A methionine on a loop marks one end of this site, beside a patch of small, greasy side chains. From there the surface runs along helices dotted with arginines toward a proline at the far end. The target is an HI0074 family nucleotidyltransferase substrate-binding subunit from an uncultured Acidaminococcus species, and the binder is an 88-residue minibinder.

Target sequence: MKDLDNNRLEPLKTAFHQSLTCMQAALSMPLDEDGIVCDALFHRFRLTFDLSEKLLKAILDYEGIEAASPRSAIREAWKLHLITDAEKWLDMQQKRNLTAHTYNESTAREIYRLVKEEYYSLLEELDQRME

Starting binder: DELLDLLKELLEVAEENGDKDMARLAKKVIKARKNDSKYMKIFIKFMQDYFTLKIYLANNGFGDYSEDFDSYSSRVISILKRIYKLLQ

The binder's second helix lies near target I36, D39 and H43, while its third stretches from target M29 to P11. Each design makes replacements in the incumbent, the best binder so far, and is compared with it. All structures and outcomes here come from computer prediction, not from experiment.

## Design 1: two leucines

What happens with L to K at position 53 and L to A at position 57?

Result: The pair is predicted to weaken binding sharply. In the incumbent, L53 rests on target A15 and S19, and L57 on target A15 and L51. The variant cannot be placed reliably, so its contacts are unknown. Adding charge while removing bulk probably spoils this largely nonpolar stretch.

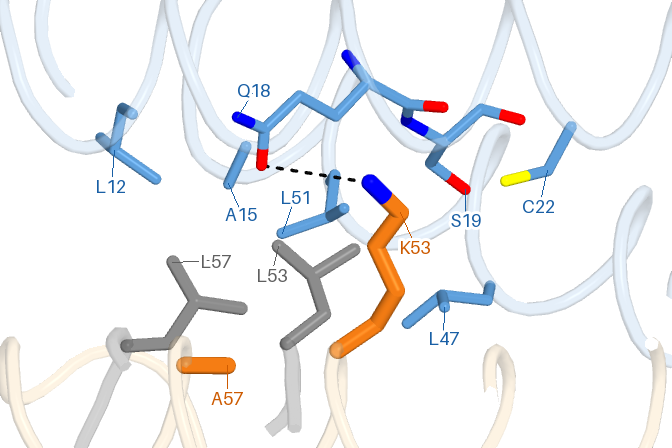
L to K at 53 and L to A at 57 near target A15, S19 and L51, with old side chains gray, new ones orange and target residues blue. Each close-up shows one of several predicted models, with close polar atoms joined by dashes; the text goes by what most predictions agree on, which may be fewer bonds.

## Design 2: opposite ends

How do I to E at position 42 and F to L at position 62 fare?

Result: Predicted binding is much weaker. E42 still meets target M29, but offers a carboxylate where isoleucine offered hydrocarbon. L62 keeps target P11 and L12 and loses R8. Charge beside the methionine is a plausible cost, though this design cannot separate the two replacements.

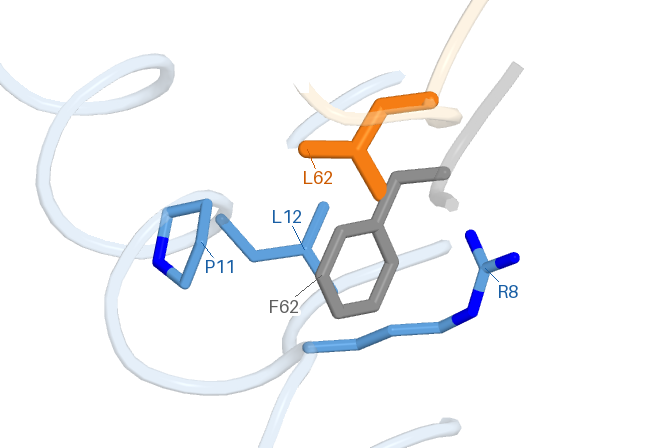
F to L at 62, with target R8, P11 and L12.

## Design 3: two tyrosines

What about Y to H at position 50 with Y to W at position 56?

Result: A large loss of binding is predicted. H50 retains target H43 and L47 and adds a hydrogen bond to R44. W56 reaches target A15 as well as P11, while binder N60 loses P11. The contacts, mostly gains, do not explain the drop.

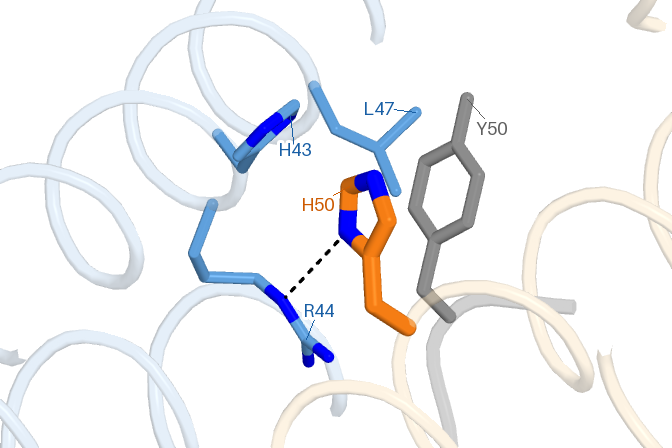
Y to H at 50, with target H43, R44 and L47.

## Design 4: proline and lysine

What follows from K to P at position 28 and I to K at position 42?

Result: These are predicted to weaken binding greatly. K28 forms a salt bridge with target D39, which P28 gives up, touching I36 instead. Proline also lacks the backbone NH that a helix needs. K42 puts charge against target M29, so either replacement could be responsible.

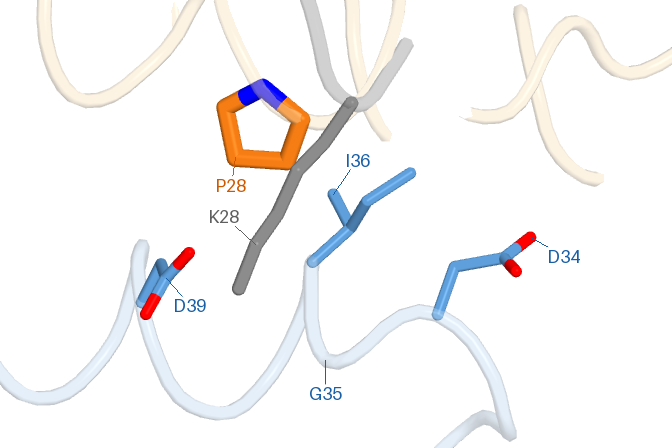
K to P at 28, with target I36 and D39.

## Design 5: aromatic rings

How does the binder take Y to F at position 39 and D to W at position 49?

Result: Binding is predicted to weaken substantially. F39 keeps the tyrosine's neighbors, target M29, D32 and V37. D49 only grazes target C22 and R44, whereas W49 presses against S19 and C22. The lost hydroxyl or the bulky indole may matter, but the contacts reveal no clear cause.

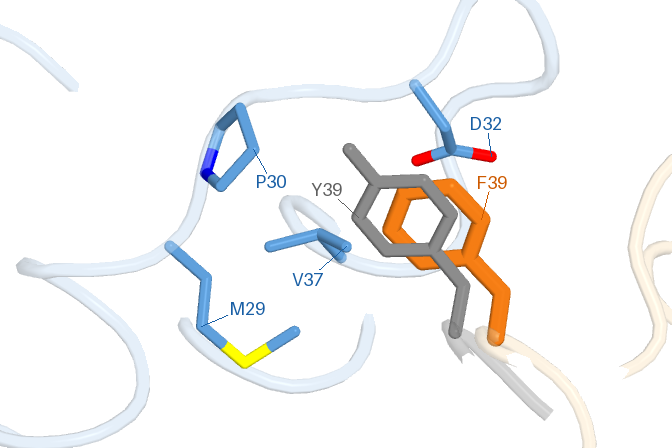
Y to F at 39, with target M29, P30, D32 and V37.

## Design 6: moving a branch

Does L to I at position 25 make a difference?

Result: Predicted binding is essentially unchanged. Both side chains lie against target D39, so moving the branch point seems to matter little.

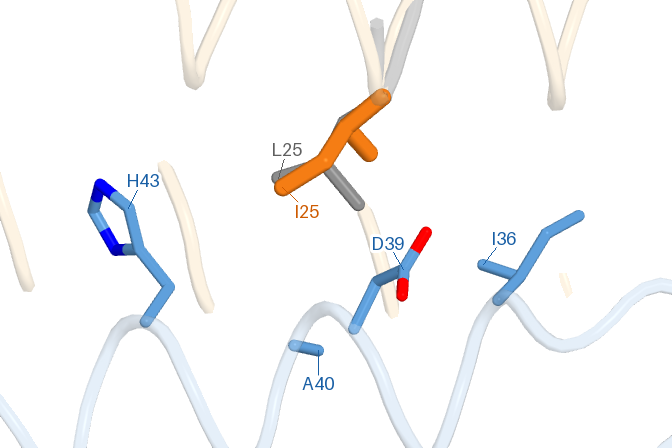
L to I at 25, with target I36, D39, A40 and H43.

## Design 7: along the third helix

What comes of L to M at position 53 and Y to S at position 56?

Result: The combination is predicted to weaken binding considerably. M53 keeps target S19 and trades A15 for L47. S56 merely brushes target Q18, abandoning the tyrosine's contact with P11, and binder N60 loses P11 too. Uncovering that proline is a likely cost, although the methionine may contribute.

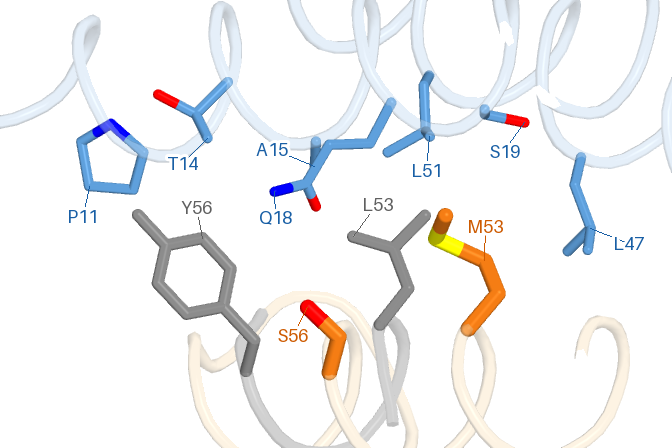
L to M at 53 and Y to S at 56, with target P11, A15, Q18, S19 and L47.

## Design 8: aliphatic side chains

How do L to I at position 53 and F to L at position 62 work together?

Result: They are predicted to strengthen binding, and this design becomes the incumbent. I53 leaves target A15, keeps S19 and picks up Q18 and L47, perhaps a better fit. L62 again holds target P11 and L12 without R8. Neither replacement is tested alone, but the tolerance of L62 here points to E42 as the trouble in design 2.

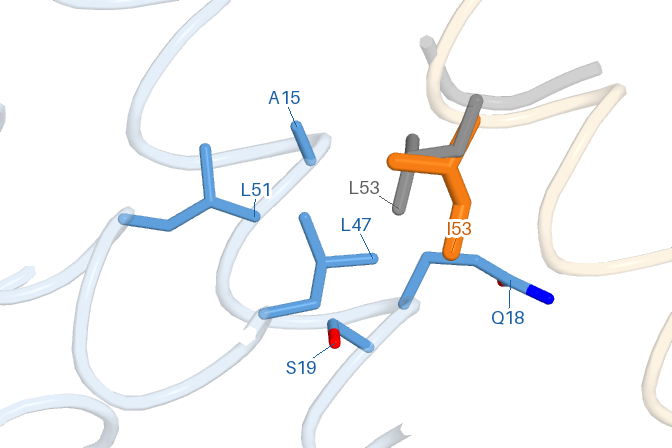
L to I at 53, with target A15, Q18, S19 and L47.

## Design 9: an unbranched chain

What does L to M at position 25 do?

Result: Stronger binding is predicted, so M25 joins I53 and L62 in the incumbent. It keeps target D39 and also reaches H43, although binder F46 loses target C22. The longer, flexible chain probably spans a gap that leucine and isoleucine leave open.

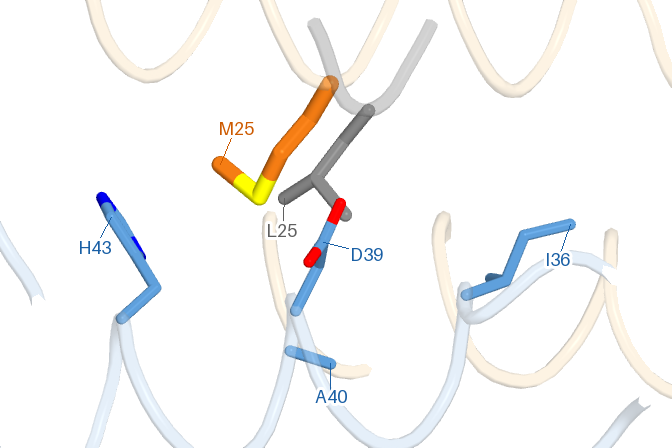
L to M at 25, with target D39, A40 and H43.

## Design 10: acid to amide

Does D to N at position 49 matter?

Result: The prediction shows no real change in binding, and the incumbent stays. N49 remains on target C22 and adds a hydrogen bond to R44. That bond may do little more than replace bonds to water.

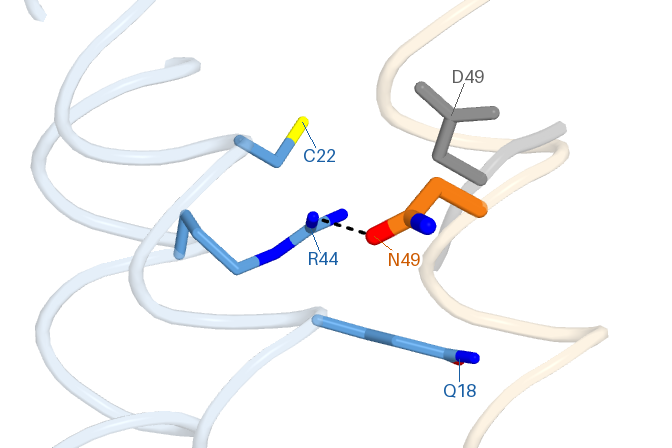
D to N at 49, with target Q18, C22 and R44.

## Design 11: a longer acid

And D to E at position 49?

Result: Predicted binding holds level, so D49 remains. The glutamate keeps target C22 and forms a salt bridge with R44. As with asparagine, the new interaction may only repay the cost of shedding water.

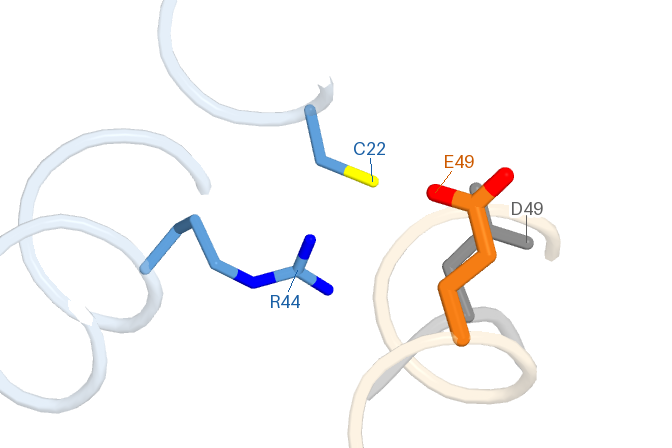
D to E at 49, with target C22 and R44.

## Design 12: one carbon fewer

What is the effect of I to V at position 42?

Result: Binding is predicted to stay about the same, and I42 is kept. Valine still touches target M29, though binder F46 loses that contact and binder N35 loses its hydrogen bond to target D34. A smaller nonpolar side chain appears tolerable here.

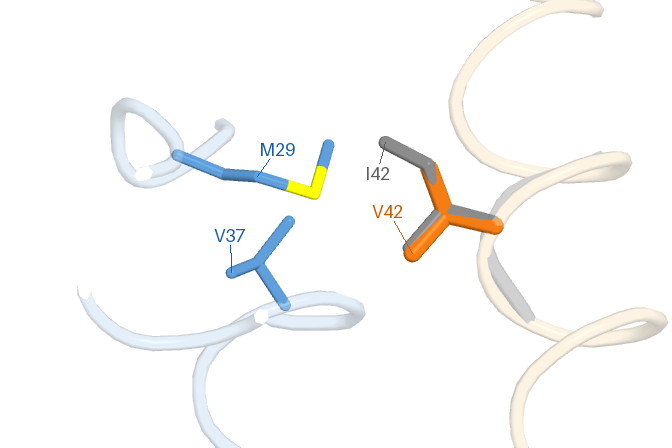
I to V at 42, with target M29 and V37.

## Design 13: third and fourth helices

What happens with I to F at position 42 and Y to E at position 84?

Result: This design is predicted to strengthen binding and takes over as incumbent. Where isoleucine meets only target M29, F42 also covers A26, V37 and A40. Binder Y39 gains a hydrogen bond to the backbone of target P30, while I53 loses target L47. Position 84 has no lasting target contact either way, so filling the greasy patch is the likelier cause, though it is not isolated.

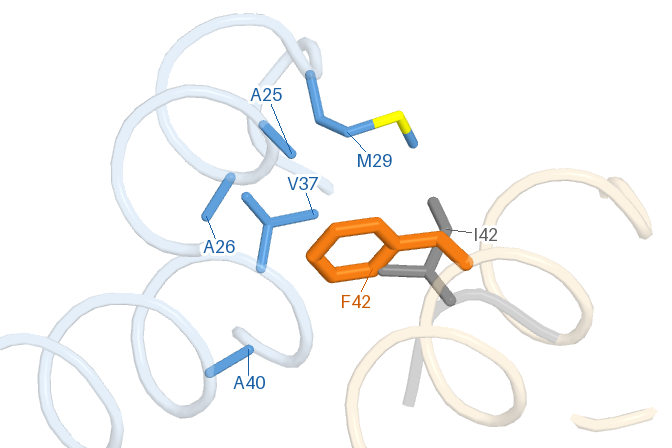
I to F at 42, with target A26, M29, V37 and A40.

## Design 14: the middle of the interface

How do F to R at position 46 and I to A at position 53 fare?

Result: Predicted binding falls steeply, and no dependable arrangement of the complex emerges. The incumbent's F46 nestles among target C22, A26, A40 and R44, while I53 covers Q18 and S19. Arginine would bring positive charge to a mostly nonpolar spot beside another arginine, and alanine would leave a gap. Either could be costly.

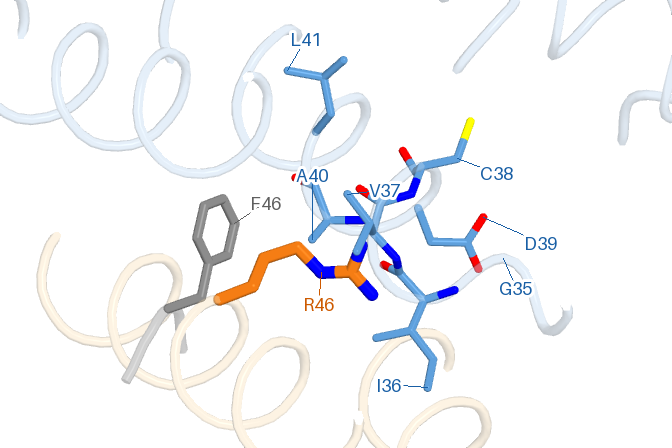
F to R at 46, with the variant laid onto the earlier design's pose near target V37, D39 and A40.

## Design 15: exchanging polar groups

What about Y to F at position 50 and N to H at position 60?

Result: Little difference in binding is predicted, and neither is adopted. F50 keeps target H43, R44 and L47, and H60 stays on P11. The hydroxyl at 50 looks dispensable, unless the two effects cancel.

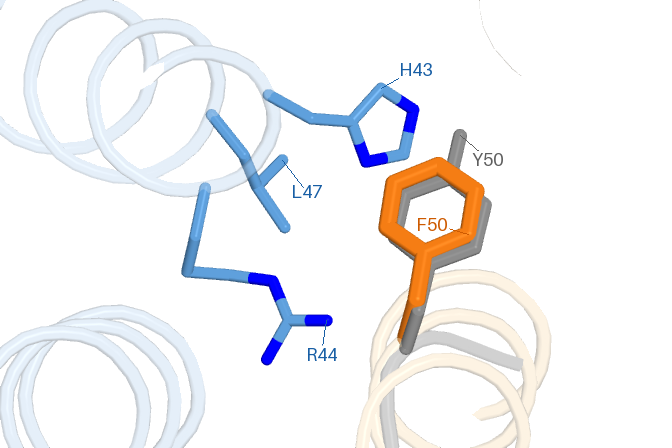
Y to F at 50, with target H43, R44 and L47.

## Design 16: exchanging bases

Does K to R at position 27 change anything?

Result: Predicted binding barely moves, and K27 stays. The charge is conserved, and neither side chain makes sustained contact with the target.

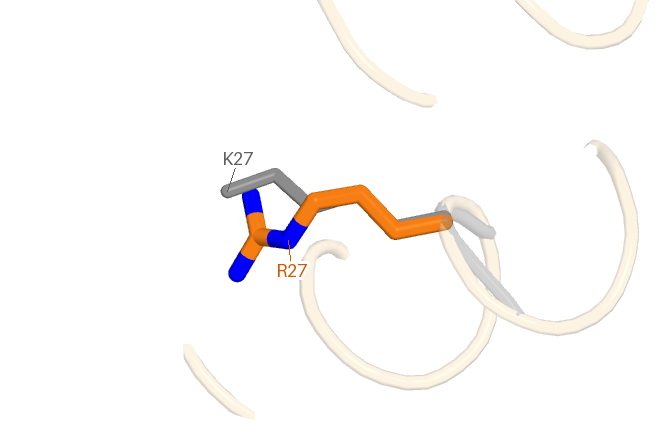
K to R at 27, with no target residue close enough to draw.

## What this target wants

The best binder is design 13, predicted to bind much more strongly than the start, with a confidently modelled interface. It carries M25, F42, I53, L62 and E84.

Final binder: DELLDLLKELLEVAEENGDKDMARMAKKVIKARKNDSKYMKFFIKFMQDYFTIKIYLANNGLGDYSEDFDSYSSRVISILKRIEKLLQ

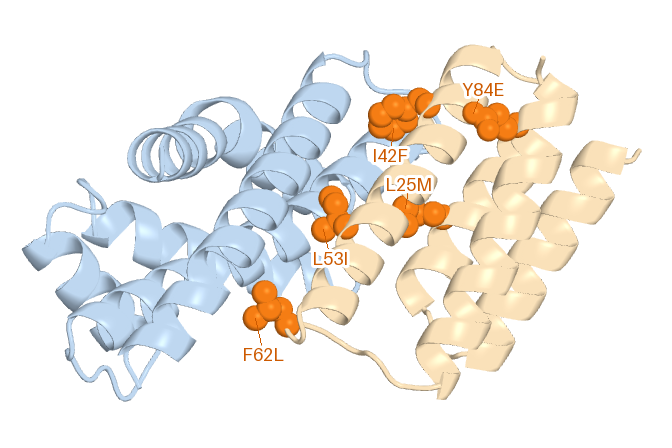
The whole final complex, with the target pale blue, the binder pale orange and side chains that differ from the start as orange spheres.

The predictions favor a nonpolar stripe along the binder's third helix. F42 and F46 cover the patch around target A26, M29 and A40, with Y39 alongside. A six-membered aromatic ring at 50 lies over target H43 and L47, branched hydrocarbons at 53 and 57 follow target S19, A15 and L51, and Y56 and L62 meet target P11.

On the second helix, they favor a long, flexible side chain at 25 that reaches target H43. The best design also retains salt bridges from binder D21 to target R46, and from binder R24 and K28 to target D39. Extra polar bonds from position 49 to target R44 bring no predicted gain.

The predictions argue against charge at binder positions 42, 46 or 53, very small side chains at 53, 56 or 57, and proline at 28, as well as H50 with W56 and F39 with W49. All these warnings come from paired replacements, so the blame on any single position remains an inference.